# Substitutions in a minibinder against a Bacteroidota histidine phosphatase

The target is a histidine phosphatase family protein from Bacteroidota, possibly just one domain of it.

Target sequence: MMKHLFLNRHAKSDWGDSQMNDFDRPLNKRGMHDAPMMGKRLAERDHEIDLIISSPAKRAITTAKLMAQELGYAVDDIQEEPKIYEAHVRELLIIVNGLDNGYNSVIMYGHNPGFTDLADYLTGAGILNLPTCGICKITFDFDDWAEVSAHTGKMEYMDFPKREVVK

Starting minibinder, 83 residues: MLSYAEARRLLRAVVLELAKRSPRATPEDFATIRRVLRRELPDAPDAEIERVAGIWTRRLVGVPFDDVDPDDIARYARRQLAQ

Predicted structure:
């Protein structure tokens, strides 16, 4: 059975003040609006999602929870994976290769630059930037997460909040 | 040396300056990024300012300034300047 990986960058965050740790930076007002909106958009595509896994950083897990509600995915079933936080491509690939093969469709929530770089590494599509709250769906023509590697995936689509310059 | 908070402040200063002219960065913004970094870090070696400005320019090109997040660039700048 084919494998489907969704790479979802966290929604727009508050930059925080000088006393706030990066791990604890919350979504800003824009991010709080965009996450449910993108969740509804994803739900309209009617995907069956077997696993949601997220960085535990506040901005990522909050995005995951808000989108899970729109998908009808139980918030308590979201798996937190600390190794996603600040991960580069190599560490992210190890996480993907270790996914249980009983999961065919997995959404990961995390951060740039690692998520942009992973999406490009897996597909070779020349992806320059995954926007905040952007999602990239990558499909693999095999049934073993351990086989996921460079150029083995095909980007099916990328979606993200549209940004209009104020007129 | 350069704390996370300082890297975040520098990134914000760069983005504010660049956004005055365009909604997104271009390669020509290298000079502006270098100028802001040199202004904000008067004690940093010129060679380090040049290198960080080049790195930031490459990571920003094509990204809308409203979409820049501190963890994409500020952490990288901190590692490059914390020597």
């Amino acid at each position: 059975m084919m494998k489907h990986l969704f790479l979802n960058r966290h929604a727009k965050s508050d930059w925080g003040d000088s006393q706030m740790n990066d791990f604890d930076r919350p979504l800003n007002k824009r991010g709080m609006h965009d996450a449910p909106m993108m969740g509804k958009r994803l739900a309209e595509r009617d995907h069956e999602i077997d696993l949601i896994i997220s960085s535990p950083a506040k901005r990522a897990i909050t995005t995951a929870k808000l989108m899970a509600q729109e998908l009808g995915y139980a918030v308590d079933d979201i798996q937190e994976e600390p190794k996603i936080y600040e991960a580069h491509v190599r560490e992210l690939l190890i996480i993907v290769n270790g996914l249980d093969n009983g999961y065919n469709s997995v959404i990961m929530y995390g951060h740039n630059p690692g998520f942009t770089d992973l999406a490009d590494y897996l597909t070779g599509a020349g992806i320059l930037n995954l926007p905040t709250c952007g999602i990239c769906k990558i499909t693999f023509d095999f049934d073993d997460w351990a086989e996921v590697s460079a150029h083995t995936g095909k980007m099916e689509y990328m979606d993200f909040p549209k940004r209009e310059v104020v007129k | 040396m350069l704390s996370y908070a300082e890297a975040r402040r520098l990134l914000r200063a760069v983005v504010l300056e660049l956004a005055k002219r365009s909604p997104r960065a271009t390669p020509e913004d290298f000079a502006t990024i270098r100028r802001v970094l040199r202004r904000e870090l008067p004690d940093a070696p010129d060679a380090e300012i040049e290198r960080v400005a080049g790195i930031w320019t490459r990571r920003l090109v094509g990204v809308p300034f409203d979409d820049v997040d501190p963890d994409d660039i500020a952490r990288y700048a901190r590692r490059q300047l914390a020597q």

The site is mostly loop, centred on the target's stretch from His10 to Asn28, with nearby residues such as Arg9, Arg59, Glu86, Pro113 and Thr132 completing it. All structures and outcomes here were computed, and none was confirmed by experiment.

Each variant was compared with the parent, meaning the best design up to that point. Substituted positions always belong to the binder.

## Tyrosine 4 to arginine, valine 68 to glutamine

Tyr4, in helix 1, hydrogen-bonded to target Asp22 and Arg25, while Val68, in the loop before helix 4, rested against target Trp15. Once both substitutions were introduced, the predicted interaction weakened, and the parent stayed.

The variant had no reliable pose. A positive charge near target Arg25 or a polar amide against the tryptophan could each have been responsible.

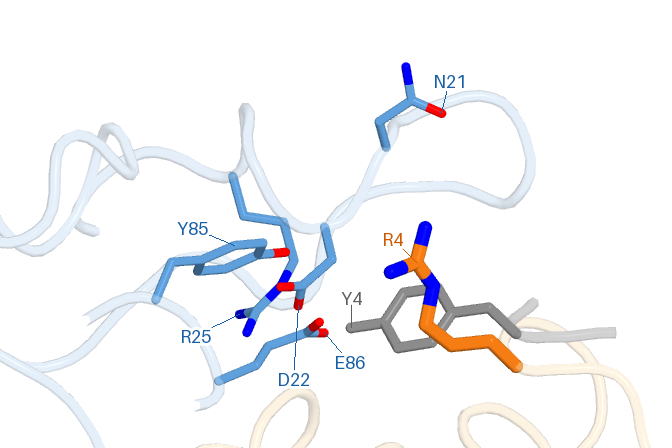
Tyrosine 4 to arginine, laid onto the parent's pose near target Asp22 and Arg25, with the old side chain gray, the new one orange and target residues blue. Here and below, any dashes link polar atoms that lie close in one sampled model; only those that persist from model to model count as bonds in the text.

## Aspartate 66 to glutamate, aspartate 67 to leucine

In the same loop, the backbone of Asp66 hydrogen-bonded to target Lys12. Asp67 lay against target Pro131 and Thr132 and hydrogen-bonded to the latter. Think of this pair as a large downgrade to predicted binding; it was discarded.

No dependable complex emerged. Leucine cannot make side-chain hydrogen bonds, which may have mattered, but its effect could not be separated from that of the longer acid next door.

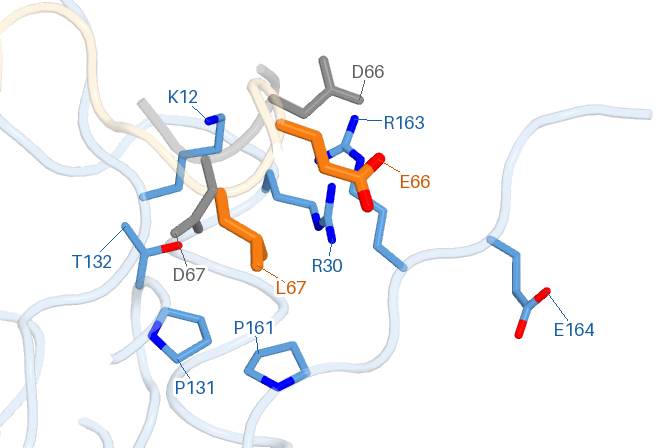
Aspartate 66 to glutamate and aspartate 67 to leucine, laid onto the parent's pose near target Lys12, Pro131 and Thr132.

## Arginine 8 to asparagine, aspartate 72 to phenylalanine

Arg8, in helix 1, hydrogen-bonded to the target backbone at Trp15, Asp17 and Met20. Asp72, in helix 4, formed a salt bridge with target Arg9. For modelled binding, the combination was detrimental, and the parent was kept.

The binder's placement became uncertain. Asparagine is probably too short to span those backbone groups, and phenylalanine offers an arginine no countercharge.

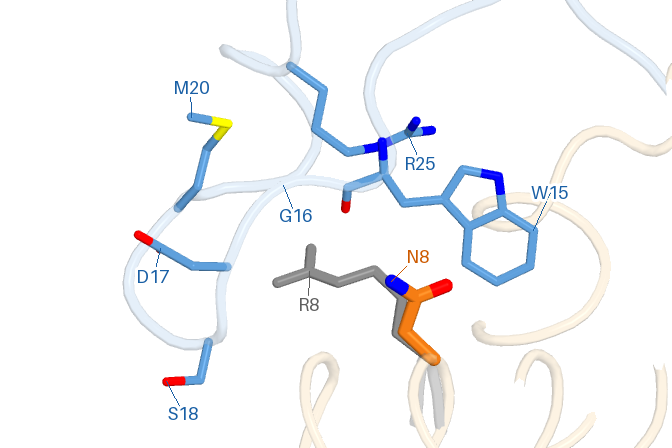
Arginine 8 to asparagine, laid onto the parent's pose beside target Trp15, Asp17 and Met20.

## Arginine 8 to alanine, glutamate 28 to aspartate

Arg8 again started from its bonds to the target backbone, whereas Glu28, in helix 2, had no consistent target contact. With these substitutions, the binder was predicted to bind less avidly, so neither was retained.

There was no trustworthy pose to inspect. Losing the arginine's hydrogen bond donors is the likelier cause, though an indirect effect from helix 2 remains possible.

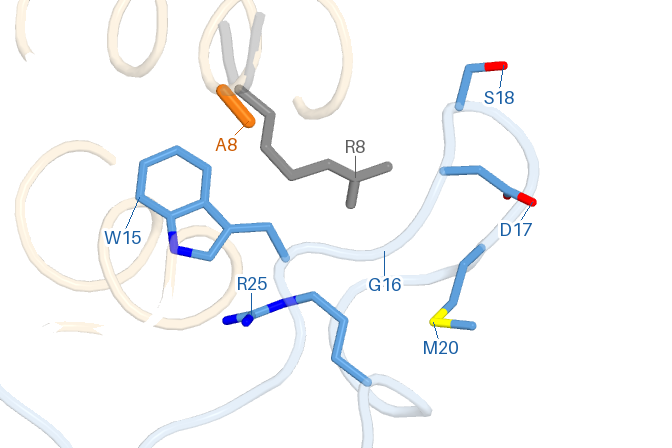
Arginine 8 to alanine, laid onto the parent's pose near target Trp15, Asp17 and Met20.

## Leucine 11 to glutamate

Leu11, in helix 1, packed against target Trp15. When the binder took on glutamate here, its predicted engagement was impaired, and leucine stayed.

The variant could not be placed with confidence. Leucine covers an indole ring with hydrocarbon, whereas a carboxylate would presumably have to shed water there without gaining a charged partner.

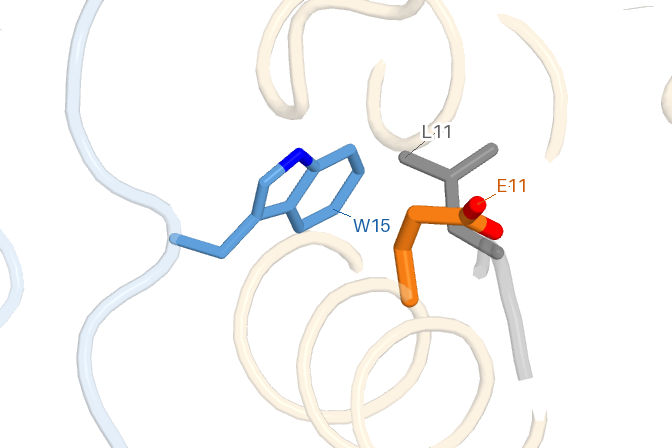
Leucine 11 to glutamate, next to target Trp15.

## Arginine 12 to phenylalanine, aspartate 71 to lysine

Arg12, in helix 1, also leaned on target Trp15. Asp71, in helix 4, formed a salt bridge with target Arg59, close to the like-charged target Asp22. Once both were replaced, the computed interaction weakened sharply, and the pair was dropped.

No convincing pose was found. Lysine would face target Arg59 with a repelling charge, a plausible cause, although the phenylalanine may have contributed.

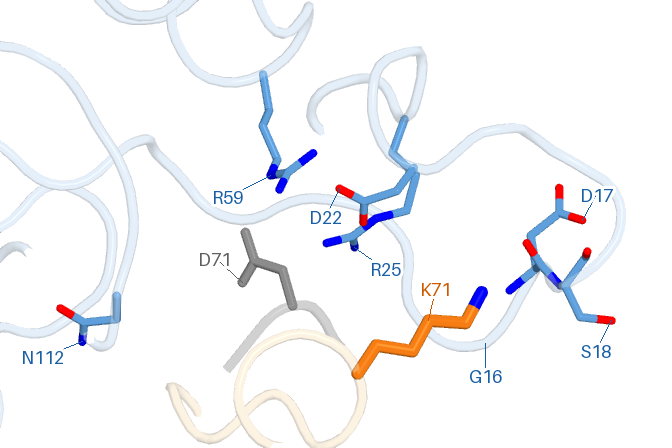
Aspartate 71 to lysine, near target Asp22, Arg25 and Arg59.

## Tryptophan 56 to phenylalanine, arginine 59 to isoleucine

Both positions lie in helix 3. Trp56 made no lasting target contact, while the binder's Arg59 touched target Pro113 and formed a salt bridge with target Asp117. Think of these substitutions as a predicted upgrade to binding. This variant became the parent.

Neither new side chain held a steady contact with the target, but the pose shifted. Binder Arg8 gained packing and a salt bridge with target Asp22, though it also approached target Arg59. Binder Tyr4 let go of target Asp22, and binder Ala5 left target Ser18. The benefit may have come from this reseating, and neither substitution can be credited alone.

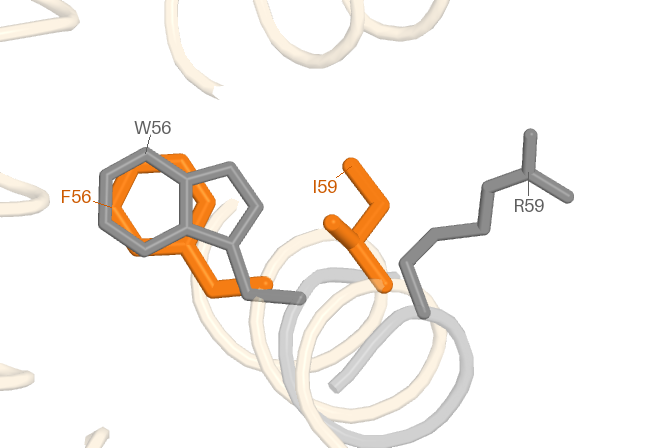
Tryptophan 56 to phenylalanine and arginine 59 to isoleucine, with the old binder laid onto the new pose and no target residue close enough to draw.

## Arginine 8 to histidine

Arg8 now formed salt bridges with target Asp22 and Glu86, despite having target Arg25 and Arg59 nearby. For predicted binding, histidine was detrimental, and arginine was retained.

His8 only grazed target Asp22 and Arg25. Being shorter and mostly uncharged, it probably could not link the acids. A new salt bridge from binder Arg75 to target Asp117 and packing of binder Leu16 on target Ser18 did not compensate.

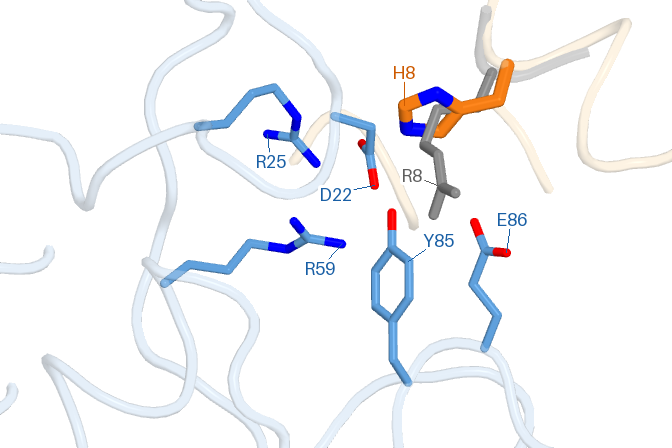
Arginine 8 to histidine, near target Asp22, Arg25 and Glu86.

## Aspartate 69 to glutamate

Asp69, just before helix 4, formed a salt bridge with target Arg9, hydrogen-bonded to the side chain and backbone of target Ser13, and touched target Thr132. With glutamate, the binder was predicted to bind more avidly, and this became the new parent.

Glu69 kept the Ser13 and Thr132 contacts but gave up the salt bridge, while binder Val68 regained its packing on target Trp15. The extra methylene may have let the loop settle against the tryptophan while still holding the serine.

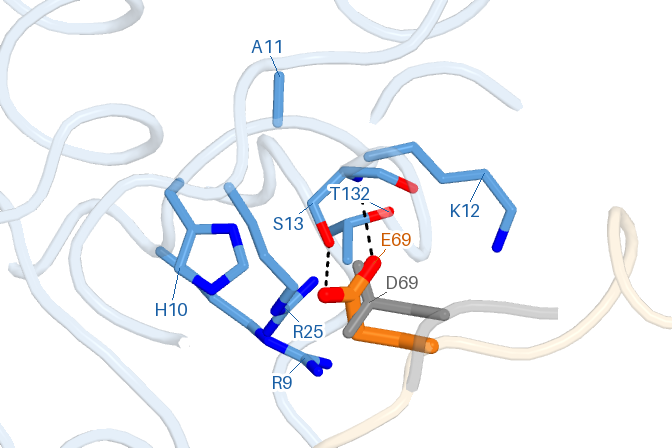
Aspartate 69 to glutamate, near target Arg9, Ser13 and Thr132.

## Alanine 7 to leucine, glutamate 69 to aspartate

Ala7, in helix 1, had no regular target contact, and Glu69 held target Ser13 and touched target Thr132. When the binder took on both changes, its modelled engagement was impaired, so the parent stood.

Leu7 likewise found no steady partner. Asp69 recovered the salt bridge to target Arg9 but lost Ser13. Binder Leu16 and Ile73 came off target Trp15 as Leu11 moved onto it, and binder Asp71 lost its salt bridge to target Arg25. The result agreed with a preference for glutamate, although Leu7 may have played a part.

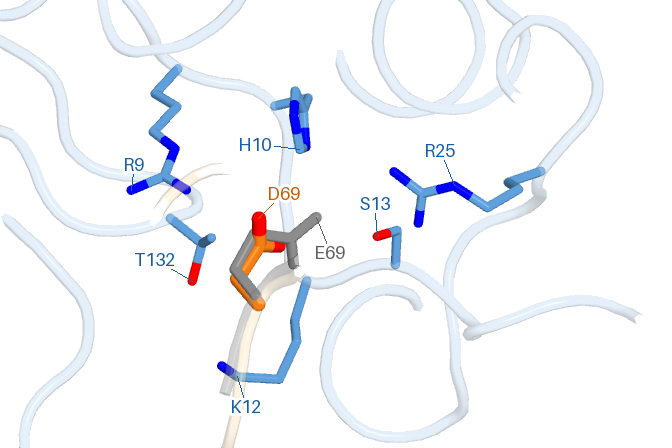
Glutamate 69 to aspartate, beside target Arg9, Ser13 and Thr132.

## Alanine 5 to arginine

Ala5, in helix 1, only brushed target Glu86. Once arginine was introduced, the predicted interaction weakened, and alanine was kept.

Arg5 formed no salt bridge and merely skimmed target Ser18 and Gln19. The backbone of binder Val68 gained a hydrogen bond to target Trp15, but binder Asp71 lost its salt bridge with target Arg25. The bulky side chain may have nudged the binder without finding a partner of its own.

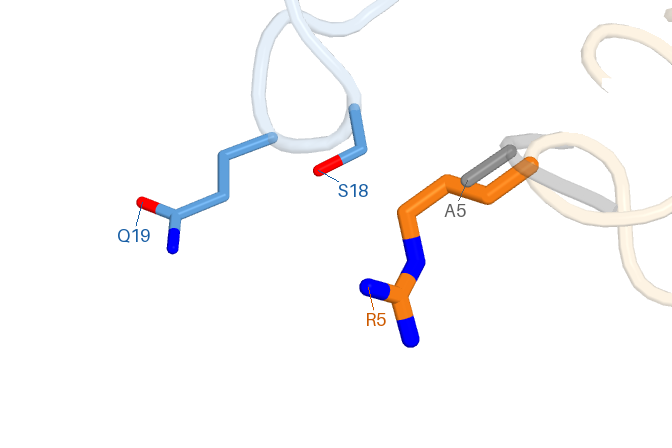
Alanine 5 to arginine, with the old binder laid onto the new pose, near target Ser18 and Gln19.

## Arginine 8 to lysine, aspartate 72 to tyrosine

Arg8 bridged target Asp22 and Glu86, and Asp72 paired with target Arg9. Think of this combination as a major downgrade in predicted binding; it was not carried forward.

The pose was too uncertain to read. Lysine keeps the charge but lacks arginine's broad array of hydrogen bond donors, and tyrosine removes a salt bridge while adding bulk. Either or both could have been at fault.

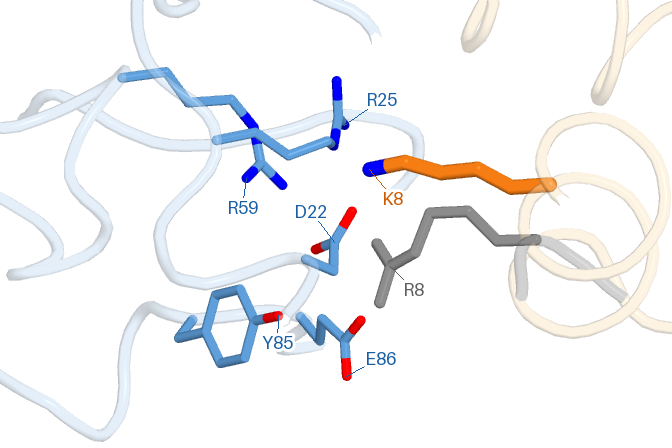
Arginine 8 to lysine, near target Asp22 and Glu86.

## Leucine 10 to alanine, glutamate 69 to aspartate

Leu10, in helix 1, had no stable target contact, while Glu69 still held target Ser13. For computed binding, the pair was strongly detrimental, and the parent remained.

Asp69 again traded Ser13 for target Arg9, and binder Leu11 again replaced Leu16 on target Trp15. Ala10 made no steady contact. These changes do not explain the size of the drop; trimming Leu10 may have loosened the binder's own packing.

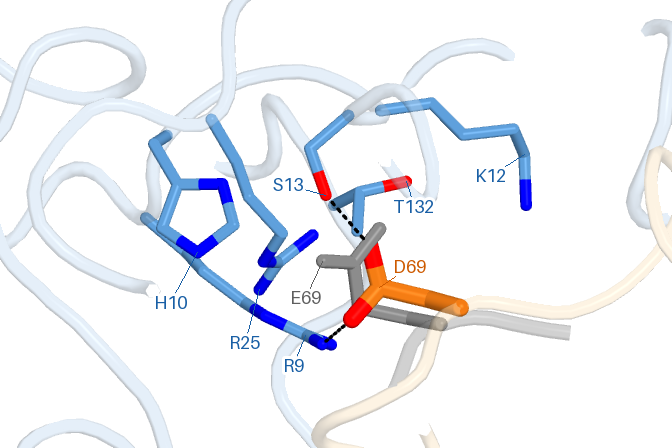
Glutamate 69 to aspartate, shown with target Arg9, Ser13 and Thr132.

## Leucine 16 to isoleucine, aspartate 67 to threonine

Leu16, in helix 1, lay against target Trp15 and Asp17, and Asp67 by now had only a glancing contact with target Lys12. With these substitutions, the binder was predicted to bind much more avidly, and the variant took over as parent.

Ile16 packed on target Gly16 and Asp17, and the backbone of Thr67 hydrogen-bonded to target Lys12. Both new residues are beta-branched, and threonine may have steadied the loop while isoleucine fitted the surface beside the glycine. These modest changes only partly explain so large a gain, and neither substitution was tested alone.

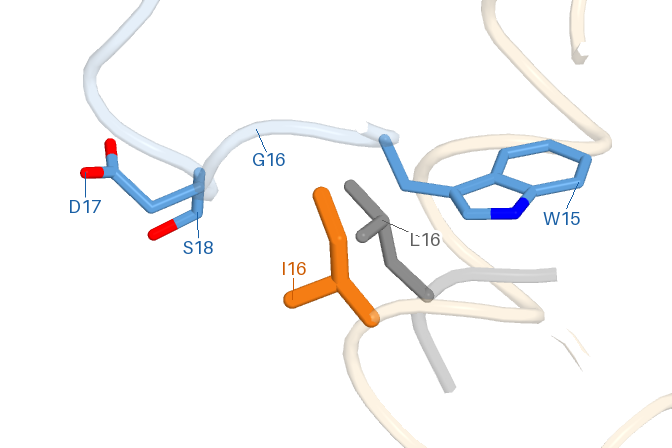
Leucine 16 to isoleucine, near target Trp15, Gly16 and Asp17.

## Aspartate 71 to glutamine

Asp71 hydrogen-bonded to target His10 and formed salt bridges with target Arg25 and Arg59. When the binder took on glutamine, its predicted engagement was severely impaired, so aspartate stayed.

Gln71 hydrogen-bonded to target Arg25 and touched target Asn112, but the salt bridges were gone. Binder Arg8 also lost target Asp22, and scattered new contacts did not make up the difference. This basic pocket appears to need a negative charge, which may also help binder Arg8 sit near the target's arginines.

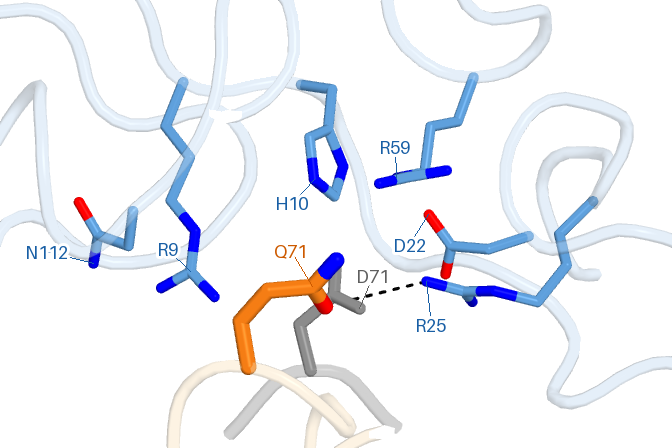
Aspartate 71 to glutamine, near target His10, Arg25 and Arg59.

## Arginine 8 to glutamine

Arg8 packed on target Asp22 and formed salt bridges with it and with target Glu86. Once glutamine was introduced, the modelled interaction weakened, and the parent was retained.

Gln8 hydrogen-bonded to Asp22 but no longer engaged Glu86. As with histidine, pairing with the acids seems to have been worth more than relief from the neighbouring positive charges.

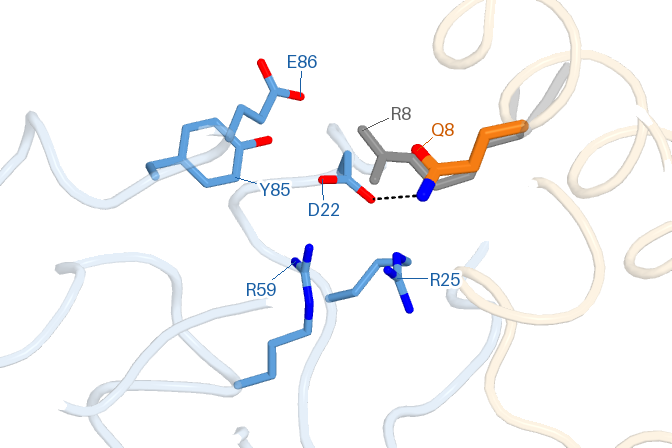
Arginine 8 to glutamine, beside target Asp22 and Glu86.

## Leucine 11 to methionine, glutamate 69 to tyrosine

Leu11 rested on target Trp15, and Glu69 held target Ser13 and touched target Thr132. Think of this pair as a steep downgrade to predicted binding; it was set aside.

No reliable pose resulted. Methionine is a fairly conservative replacement, so suspicion falls on the bulky tyrosine taking the place of a carboxylate, though that was not tested separately.

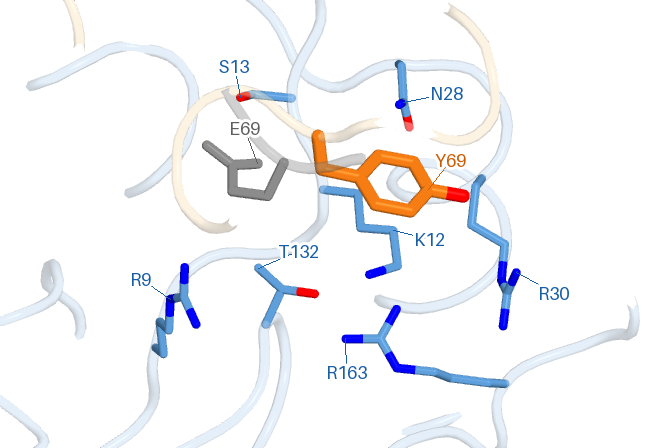
Glutamate 69 to tyrosine, near target Lys12, Ser13 and Thr132.

## The resulting design

The best design carried leucine 16 to isoleucine, tryptophan 56 to phenylalanine, arginine 59 to isoleucine, aspartate 67 to threonine and aspartate 69 to glutamate. It was predicted to bind far better than the starting design, with a confidently modelled interface.

Final sequence: MLSYAEARRLLRAVVIELAKRSPRATPEDFATIRRVLRRELPDAPDAEIERVAGIFTRILVGVPFDTVEPDDIARYARRQLAQ

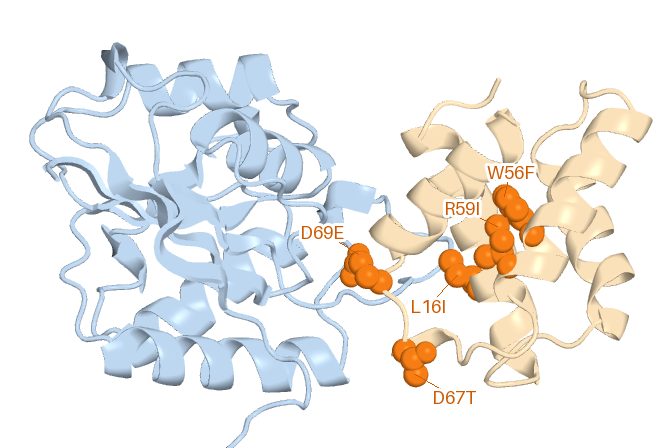
The whole final complex, with the target pale blue, the binder pale orange and side chains that differ from the start as orange spheres.

## What this target wants from a binder

The predictions favor a largely nonpolar cradle around target Trp15, supplied by binder Leu11, Val15, Val68, Pro70 and Ile73. Binder Arg12 adds packing there and hydrogen-bonds to the target backbone. They also favor Ile16 against target Gly16 and Asp17 together with Thr67 by target Lys12, and Phe56 together with Ile59, though each was tested only as a pair.

On the polar side, they favor arginine at binder position 8 for target Asp22 and Glu86, aspartate at 71 for target His10, Arg25 and Arg59, and glutamate at 69 for target Ser13. Aspartate at 72, facing target Arg9, looks worth keeping, although it was only ever replaced alongside Arg8.

The predictions argue against an acid at binder position 11, arginine at 5, and removing the charge at 8 or 71. Less certainly, they disfavor aromatic rings at 69 or 72. Nor do they reward salt bridges for their own sake: the steps that improved on the starting pose gave up those to target Asp117 and Arg9 from binder positions 59 and 69.